Substitutions in a nanobody against a HEPN domain protein

The target is a HEPN domain-containing protein from Sulfolobales.

Target sequence: MSFLKDRAEEFLDNARYDLSKGYYNLTLFNVEQFIQLYAKYILYLKSGDYPKTHNILDLLKNVQLLYGDRCDIKDFINKNRDFLYVIYFSYTQGRYFGTQFSKEDAERSINVAELFRDIGRCLIT

Starting nanobody, numbered sequentially rather than by an antibody scheme: QLQLVESGGGLVQAGGSMRLSCAASRNTVAYEVGWHRQAPGKQRELVAKILFSSKEYADSVKGRFTISRDNTKNTVYLQMNSLKVEDTAVYYCAAFDVRTREEYWGQGTQVTVSS

The two are predicted to dock like this:
């Protein structure tokens, strides 16, 4: 299942590139893809499978349930719940509610992704 | 149900300033909150909207109006500077829940700009 990790890292790299080009809505899209695949990767490492959902909030709740409240995963989810909904909607093209995203929101999305990656590395150690 | 109450409208001379407030009955962090206006005989139009740090303005108000929010007070503001007679309208606060797609509207506040 290393392809999930490798593919997730490619999406995070794409998000960083999109940020550098001023493509803020694409930044959020690629961050959503990163979180989805990386969450599936670390769920797979623990249980040998993962849910077939695209809903990153459900995936993150499953990560917390399987790994326990370690490495600040509970605080991460609670503090970022509303923003994670916005990241999720960027995936579905239904994000017309969210208008054109700012640079600041795109930068925040990268920071959230990198924090989750650090949490995931902590959880699997 | 989310309740929205606008305040701050009234009469102001052209060139003046006014701040509108939209108080929400609960947290609107995950809502796209906007100000819309309707002048007599015209269609309602978007003036400004905000979601997190992302803001949009109608071309007619760019550089003159600023939308902002105070999450500790569940309140969104519209600071209106360099007001013109053309800004005369009923201003409505609207909130759109990005999770459920539900819309909520206030009753509106009249802004009248006299020459």
């Amino acid at each position: 299942m290393s392809f999930l990790k490798d593919r997730a890292e490619e999406f995070l790299d794409n998000a960083r590139y999109d940020l550098s080009k001023g493509y803020y809505n694409l930044t959020l899209f690629n961050v959503e893809q990163f979180i989805q695949l990386y969450a599936k990767y670390i769920l797979y490492l623990k249980s040998g499978d993962y849910p077939k959902t695209h809903n990153i909030l459900d995936l993150l709740k499953n990560v917390q349930l399987l790994y326990g409240d370690r490495c600040d995963i509970k605080d991460f989810i609670n503090k970022n719940r509303d923003f994670l909904y916005v990241i999720y909607f960027s995936y579905t093209q239904g994000r017309y509610f969210g208008t054109q995203f700012s640079k600041e929101d795109a930068e925040r999305s990268i920071n959230v992704a990198e924090l989750f990656r650090d949490i995931g590395r902590c959880l699997i150690t | 149900q989310l309740q929205l109450v606008e305040s701050g409208g009234g009469l102001v001379q052209a060139g003046g300033s006014m701040r509108l407030s939209c108080a929400a009955s609960r947290n609107t962090v995950a809502y796209e909150v906007g100000w819309h206006r309707q002048a007599p005989g015209k269609q309602r139009e978007l003036v400004a909207k905000i979601l997190f740090s992302s803001k949009e303005y109608a071309d007619s108000v760019k550089g003159r109006f600023t939308i902002s929010r105070d999450n500790t007070k569940n309140t969104v503001y519209l600071q209106m500077n360099s007001l013109k007679v053309e800004d005369t309208a009923v201003y409505y606060c609207a909130a759109f829940d990005v999770r459920t797609r539900e819309e909520y509207w206030g009753q509106g506040t009249q802004v009248t700009v006299s020459s």

All structures and affinity outcomes here are computed predictions, with no experimental measurements behind them.

1. Together, Glu32→Ser, Lys49→Val and Glu56→Arg are expected to reduce affinity greatly relative to the starting nanobody. In that design, Glu32 rests against target Phe97 and Glu56 against target Thr99, while Lys49 only grazes target Tyr96 and Thr99. The variant cannot be placed reliably on the target, and no single substitution can be blamed.

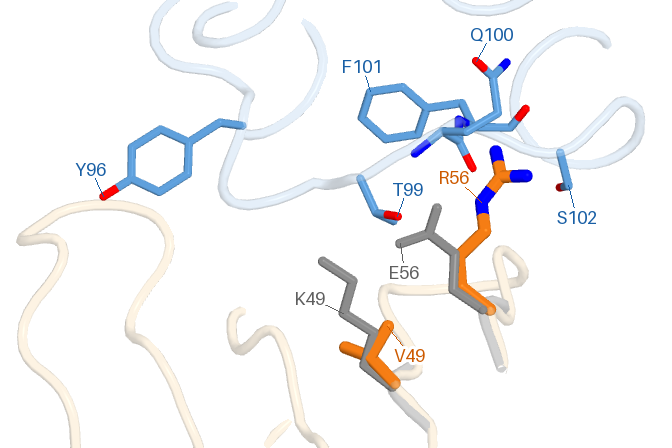
Glu56→Arg and Lys49→Val on the earlier pose, with old side chains gray, new ones orange, and target residues including Tyr96, Thr99 and Gln100 blue. Only one of the repeated predictions is pictured each time, with dashes for its possible hydrogen bonds; the text counts only contacts that most of the models share.

2. Ser53→Thr is expected to leave affinity about the same. Both residues lie against target Glu104 and hydrogen-bond through their backbone to target Asp105. Threonine adds side-chain hydrogen bonds to target Ser102 and Asp105, but these bring no evident benefit, and the starting design remains the running best.

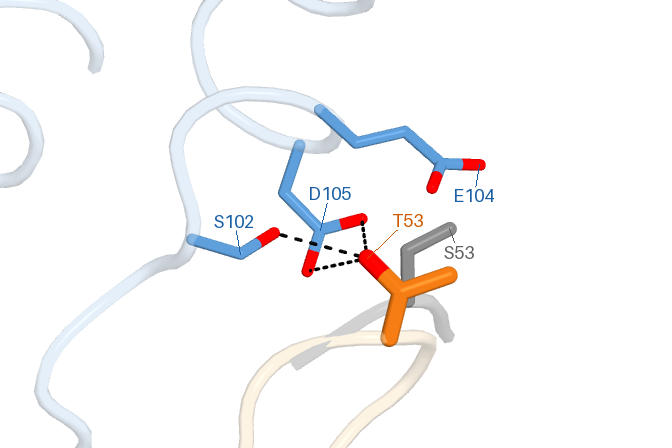
Ser53→Thr beside target Ser102, Glu104 and Asp105.

3. Leu51→Asp is expected to reduce affinity sharply. This CDR2 leucine nestles against target Val86 and Phe101, and the aspartate variant has no dependable pose. The likely problem is the cost of burying a carboxylate against a nonpolar surface.

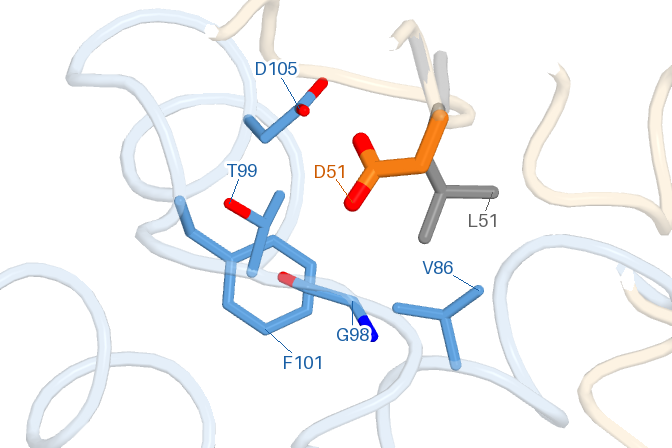
Leu51→Asp overlaid on the earlier pose, near target Val86, Phe101 and Asp105.

4. Combining Phe52→Ala, Ser53→Thr and Arg101→Leu is expected to reduce affinity. In the running best, Phe52 covers Asp82, Phe83 and Val86 on a target helix, and Arg101 leans on target Tyr96. The variant's placement is uncertain. Since Ser53→Thr alone is neutral, suspicion falls on the other substitutions, which this step does not separate.

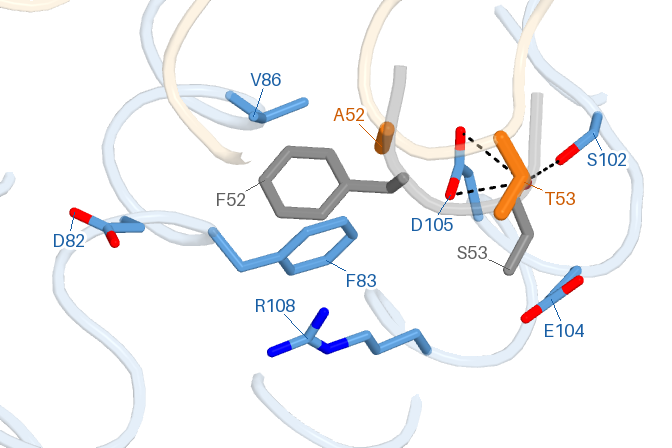
Ser53→Thr and Phe52→Ala, with target Asp82, Phe83, Val86 and Asp105.

5. On its own, Arg101→Leu is expected to enhance affinity, and this variant becomes the running best. The CDR3 side chain exchanges its contact with target Tyr96 for one with target Phe89, and binder Ser53 gains a backbone hydrogen bond to target Ser102. Leucine plausibly suits this aromatic patch because it packs without burying a charge.

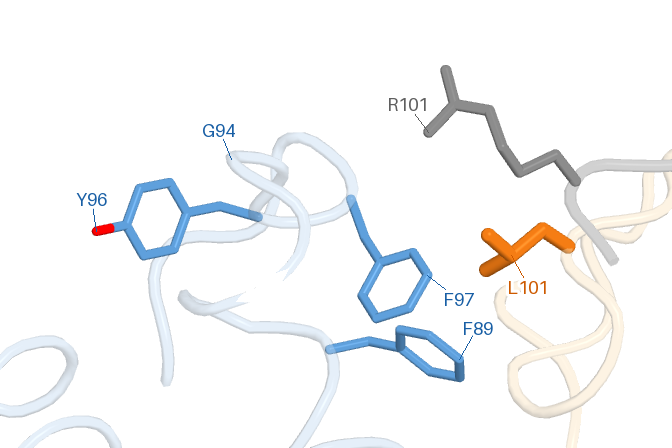
Arg101→Leu among target Phe89, Tyr96 and Phe97.

6. With Leu101 carried forward, Phe52→Gly is expected to reduce affinity severely. Glycine has nothing to replace the ring that lies across target Asp82, Phe83 and Val86, and no convincing complex emerges. Lost packing and a more flexible CDR2 backbone may both contribute.

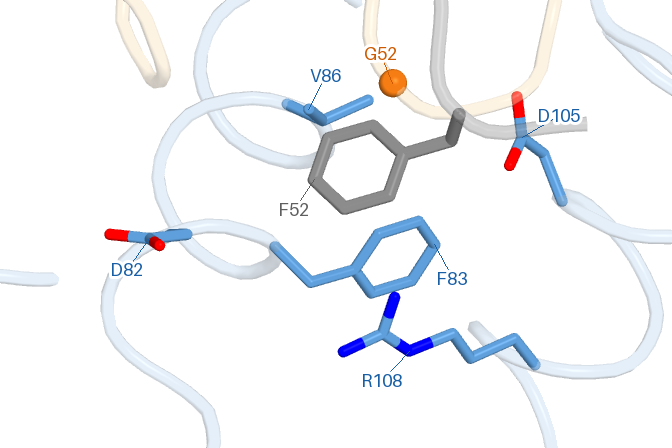
Phe52→Gly opposite target Asp82, Phe83 and Val86.

7. Leu51→His, Glu56→Gln and Phe96→Trp are jointly expected to reduce affinity by a wide margin. In the running best, Leu51 touches target Val86, Glu56 hydrogen-bonds to the backbone of target Gln100, and Phe96 meets target Phe97. A polar histidine or bulkier tryptophan could fit poorly, but without a trustworthy pose the cause remains open.

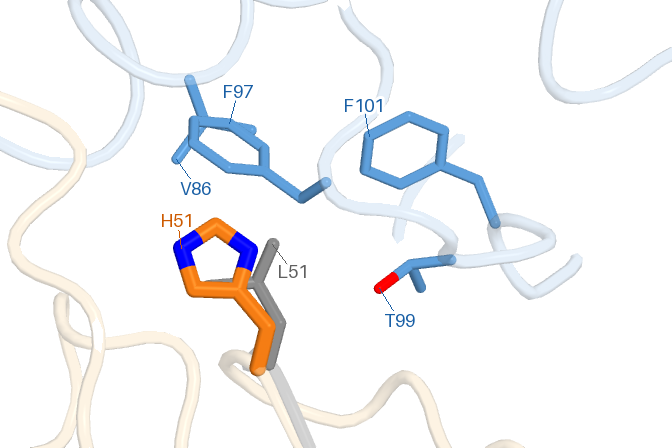
Leu51→His on the earlier pose, with target Val86, Phe97, Thr99 and Phe101.

8. The charge reversal Glu32→Arg is expected to reduce affinity greatly. The CDR1 glutamate sits against target Phe97 and hydrogen-bonds to target Thr99, whereas the arginine variant finds no reliable position. Arginine may be too long, or unfavorably charged, for a target loop that carries its own Arg95.

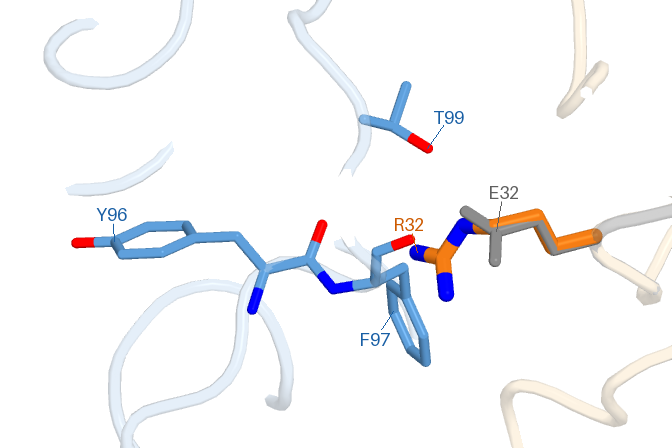
Glu32→Arg superimposed on the earlier pose, beside target Tyr96, Phe97 and Thr99.

9. For Leu51→Gly, a large reduction in affinity is expected. The side chain that meets target Val86 is gone, and the complex is no longer well defined. Because glycine fares badly as well as aspartate, this position probably needs nonpolar bulk, and merely avoiding charge is not enough.

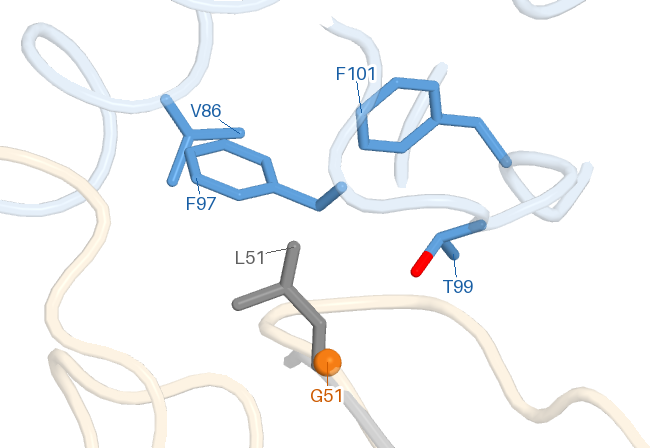
Leu51→Gly on the earlier pose, near target Val86, Phe97 and Phe101.

10. Phe52→Ala is expected to reduce affinity, though less than glycine does. Alanine still reaches target Phe83 but gives up target Asp82 and Val86, and binder Ser53 loses its backbone bond to target Ser102. Binder Val29 now touches target Asp82, and Leu51 picks up target Phe89 and Phe101, apparently without making up for the ring.

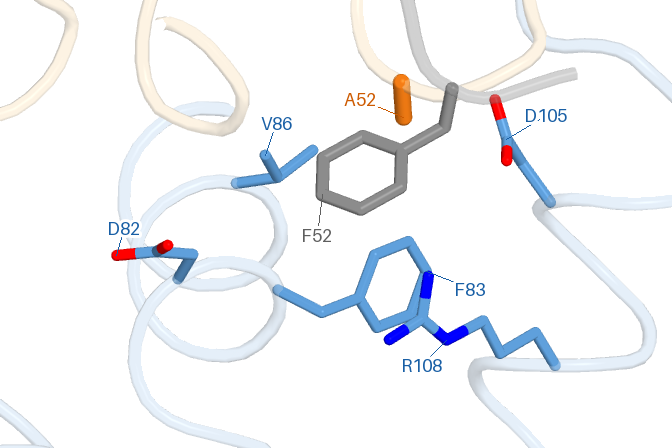
Phe52→Ala facing target Asp82, Phe83 and Val86.

11. Val29→Gly, Leu51→Ile and Ser53→Thr together are expected to enhance affinity, and all three enter the running best. Position 29 has no persistent target contact before or after. Isoleucine keeps the packing against target Val86, while threonine's side chain hydrogen-bonds to target Ser102 and Asp105 where serine's bonds to target Glu104. Elsewhere, binder Glu32 trades its hydrogen bond to target Thr99 for a salt bridge with target Arg95, and Ser54 loses a bond to target Ser102. The backbone of binder Lys55 takes over from Glu56 in bonding to the backbone of target Gln100, and Glu56 gains contact with target Gly98. The credit cannot be assigned to any one substitution.

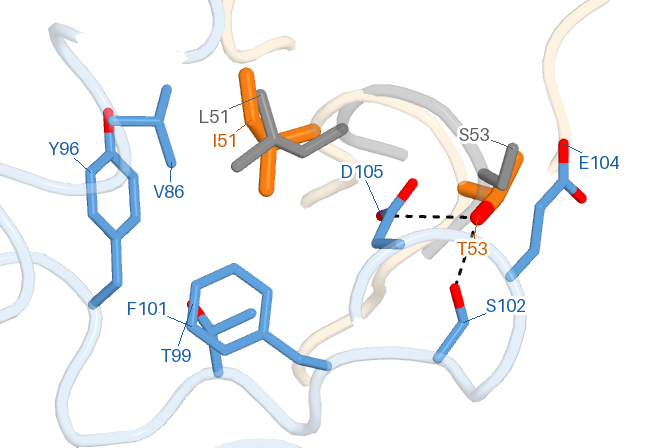
Ser53→Thr and Leu51→Ile, with target Val86, Ser102, Glu104 and Asp105.

12. Glu32→Leu, Thr53→Val and Lys55→Ser are expected to reduce affinity steeply, and the variant has no credible pose. Leucine cannot form the salt bridge to target Arg95, and valine lacks the hydroxyl that bonds to target Ser102 and Asp105. Either loss could matter. Lys55 bonds to target Gln100 through its backbone, which serine could in principle do too.

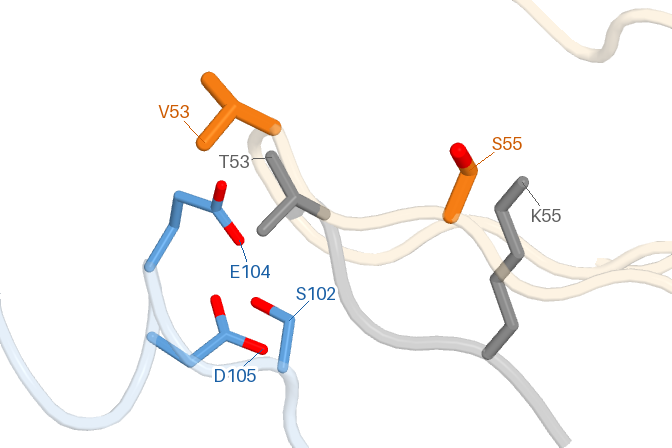
Thr53→Val and Lys55→Ser near target Ser102, Glu104 and Asp105.

13. Applied to the current running best, Phe52→Gly is again expected to reduce affinity severely. The ring still covers target Asp82, Phe83 and Val86, and removing it leaves the nanobody's placement unresolved. Its new neighbors, Ile51 and Thr53, evidently do not make it dispensable.

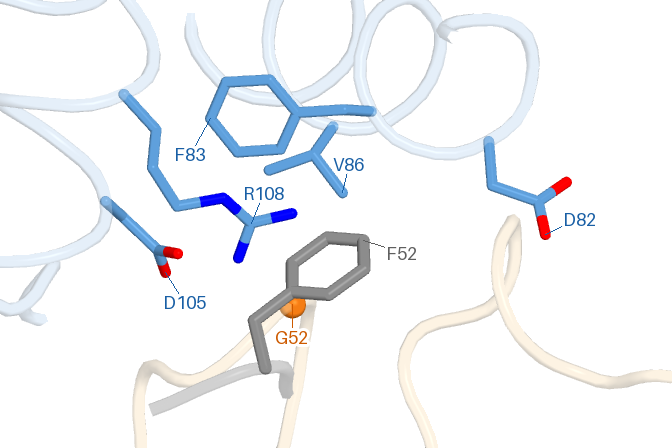
Phe52→Gly with target Asp82, Phe83, Val86 and Arg108.

14. A large reduction in affinity is also what the substitution at this step, Thr53→Arg, is expected to bring.

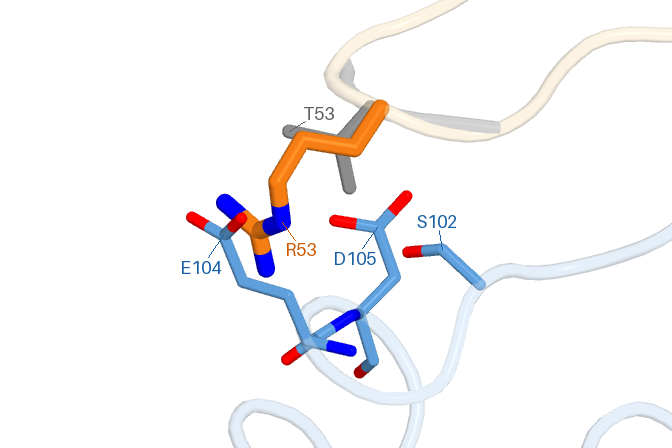
Thr53→Arg overlaid on the earlier pose, beside target Ser102, Glu104 and Asp105.

15. Glu56→Asn is expected to enhance affinity greatly, giving a new running best. Glutamate lies along target Gly98 and Thr99 and hydrogen-bonds to the latter. Asparagine instead sits against target Thr99 and Gln100 and bonds to the Gln100 backbone, which binder Lys55 releases. Binder Lys49 now touches and hydrogen-bonds to target Thr99, and Ser54 regains its bond to target Ser102. The shorter, neutral amide may let CDR2 settle more snugly along this loop.

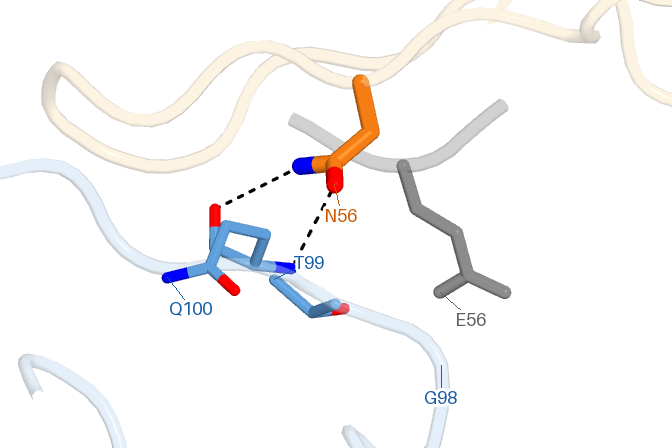
Glu56→Asn alongside target Gly98, Thr99 and Gln100.

16. Phe52→Val, Thr53→Phe and Leu101→Phe in combination are expected to reduce affinity greatly. Val52 keeps target Phe83 and Val86 but exchanges target Asp82 for Asp105. Phe53 rests against target Glu104 and Arg108, forfeiting the hydroxyl's bonds to target Ser102 and Asp105. Arginine in step 14 also replaces that hydroxyl with bulk and yields no reliable pose, so compact hydrogen bonding seems to count for more here than complementary charge. Binder Phe101 meets target Gln93 instead of Phe89 and Arg95. Contacts shift elsewhere too, and the individual effects cannot be separated.

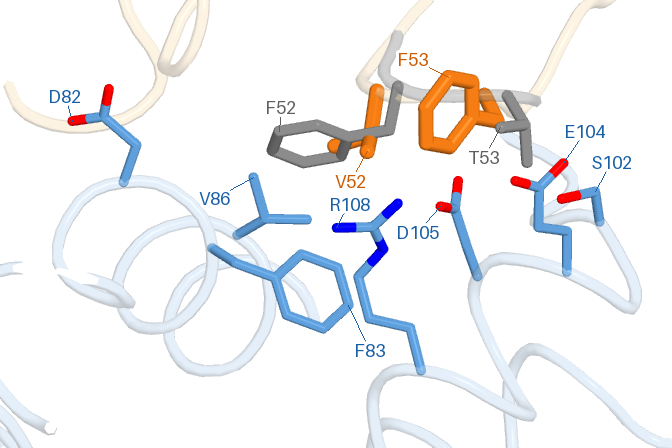
Phe52→Val and Thr53→Phe, with target Phe83, Val86, Glu104, Asp105 and Arg108.

The best design overall is that of step 15. It carries Val29→Gly, Leu51→Ile, Ser53→Thr, Glu56→Asn and Arg101→Leu, has a confidently modelled interface, and is expected to bind far more tightly than the start.

Final sequence: QLQLVESGGGLVQAGGSMRLSCAASRNTGAYEVGWHRQAPGKQRELVAKIIFTSKNYADSVKGRFTISRDNTKNTVYLQMNSLKVEDTAVYYCAAFDVRTLEEYWGQGTQVTVSS

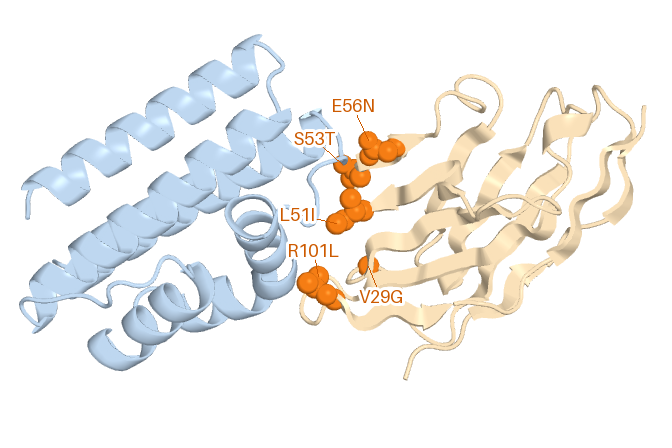
The whole final complex, with the target pale blue, the nanobody pale orange, and side chains that differ from the start as orange spheres.

The predictions favor a binder whose CDR2 brings nonpolar side chains to the target helix bearing Phe83 and Val86: leucine or isoleucine at position 51 and phenylalanine at 52. In CDR3, they prefer leucine to arginine at 101, against target Phe89.

Along the target's stretch from Thr99 to Asp105, they favor compact hydrogen-bonding residues: serine or threonine at binder position 53 and, especially, asparagine at 56. Binder Ser54 and Lys49 join this network, though neither is varied alone. Glutamate is favored at binder position 32, where it can pair with target Arg95. The choices predicted to weaken binding, and so to avoid, are aspartate or glycine at 51, alanine or glycine at 52, and arginine at 32 or 53.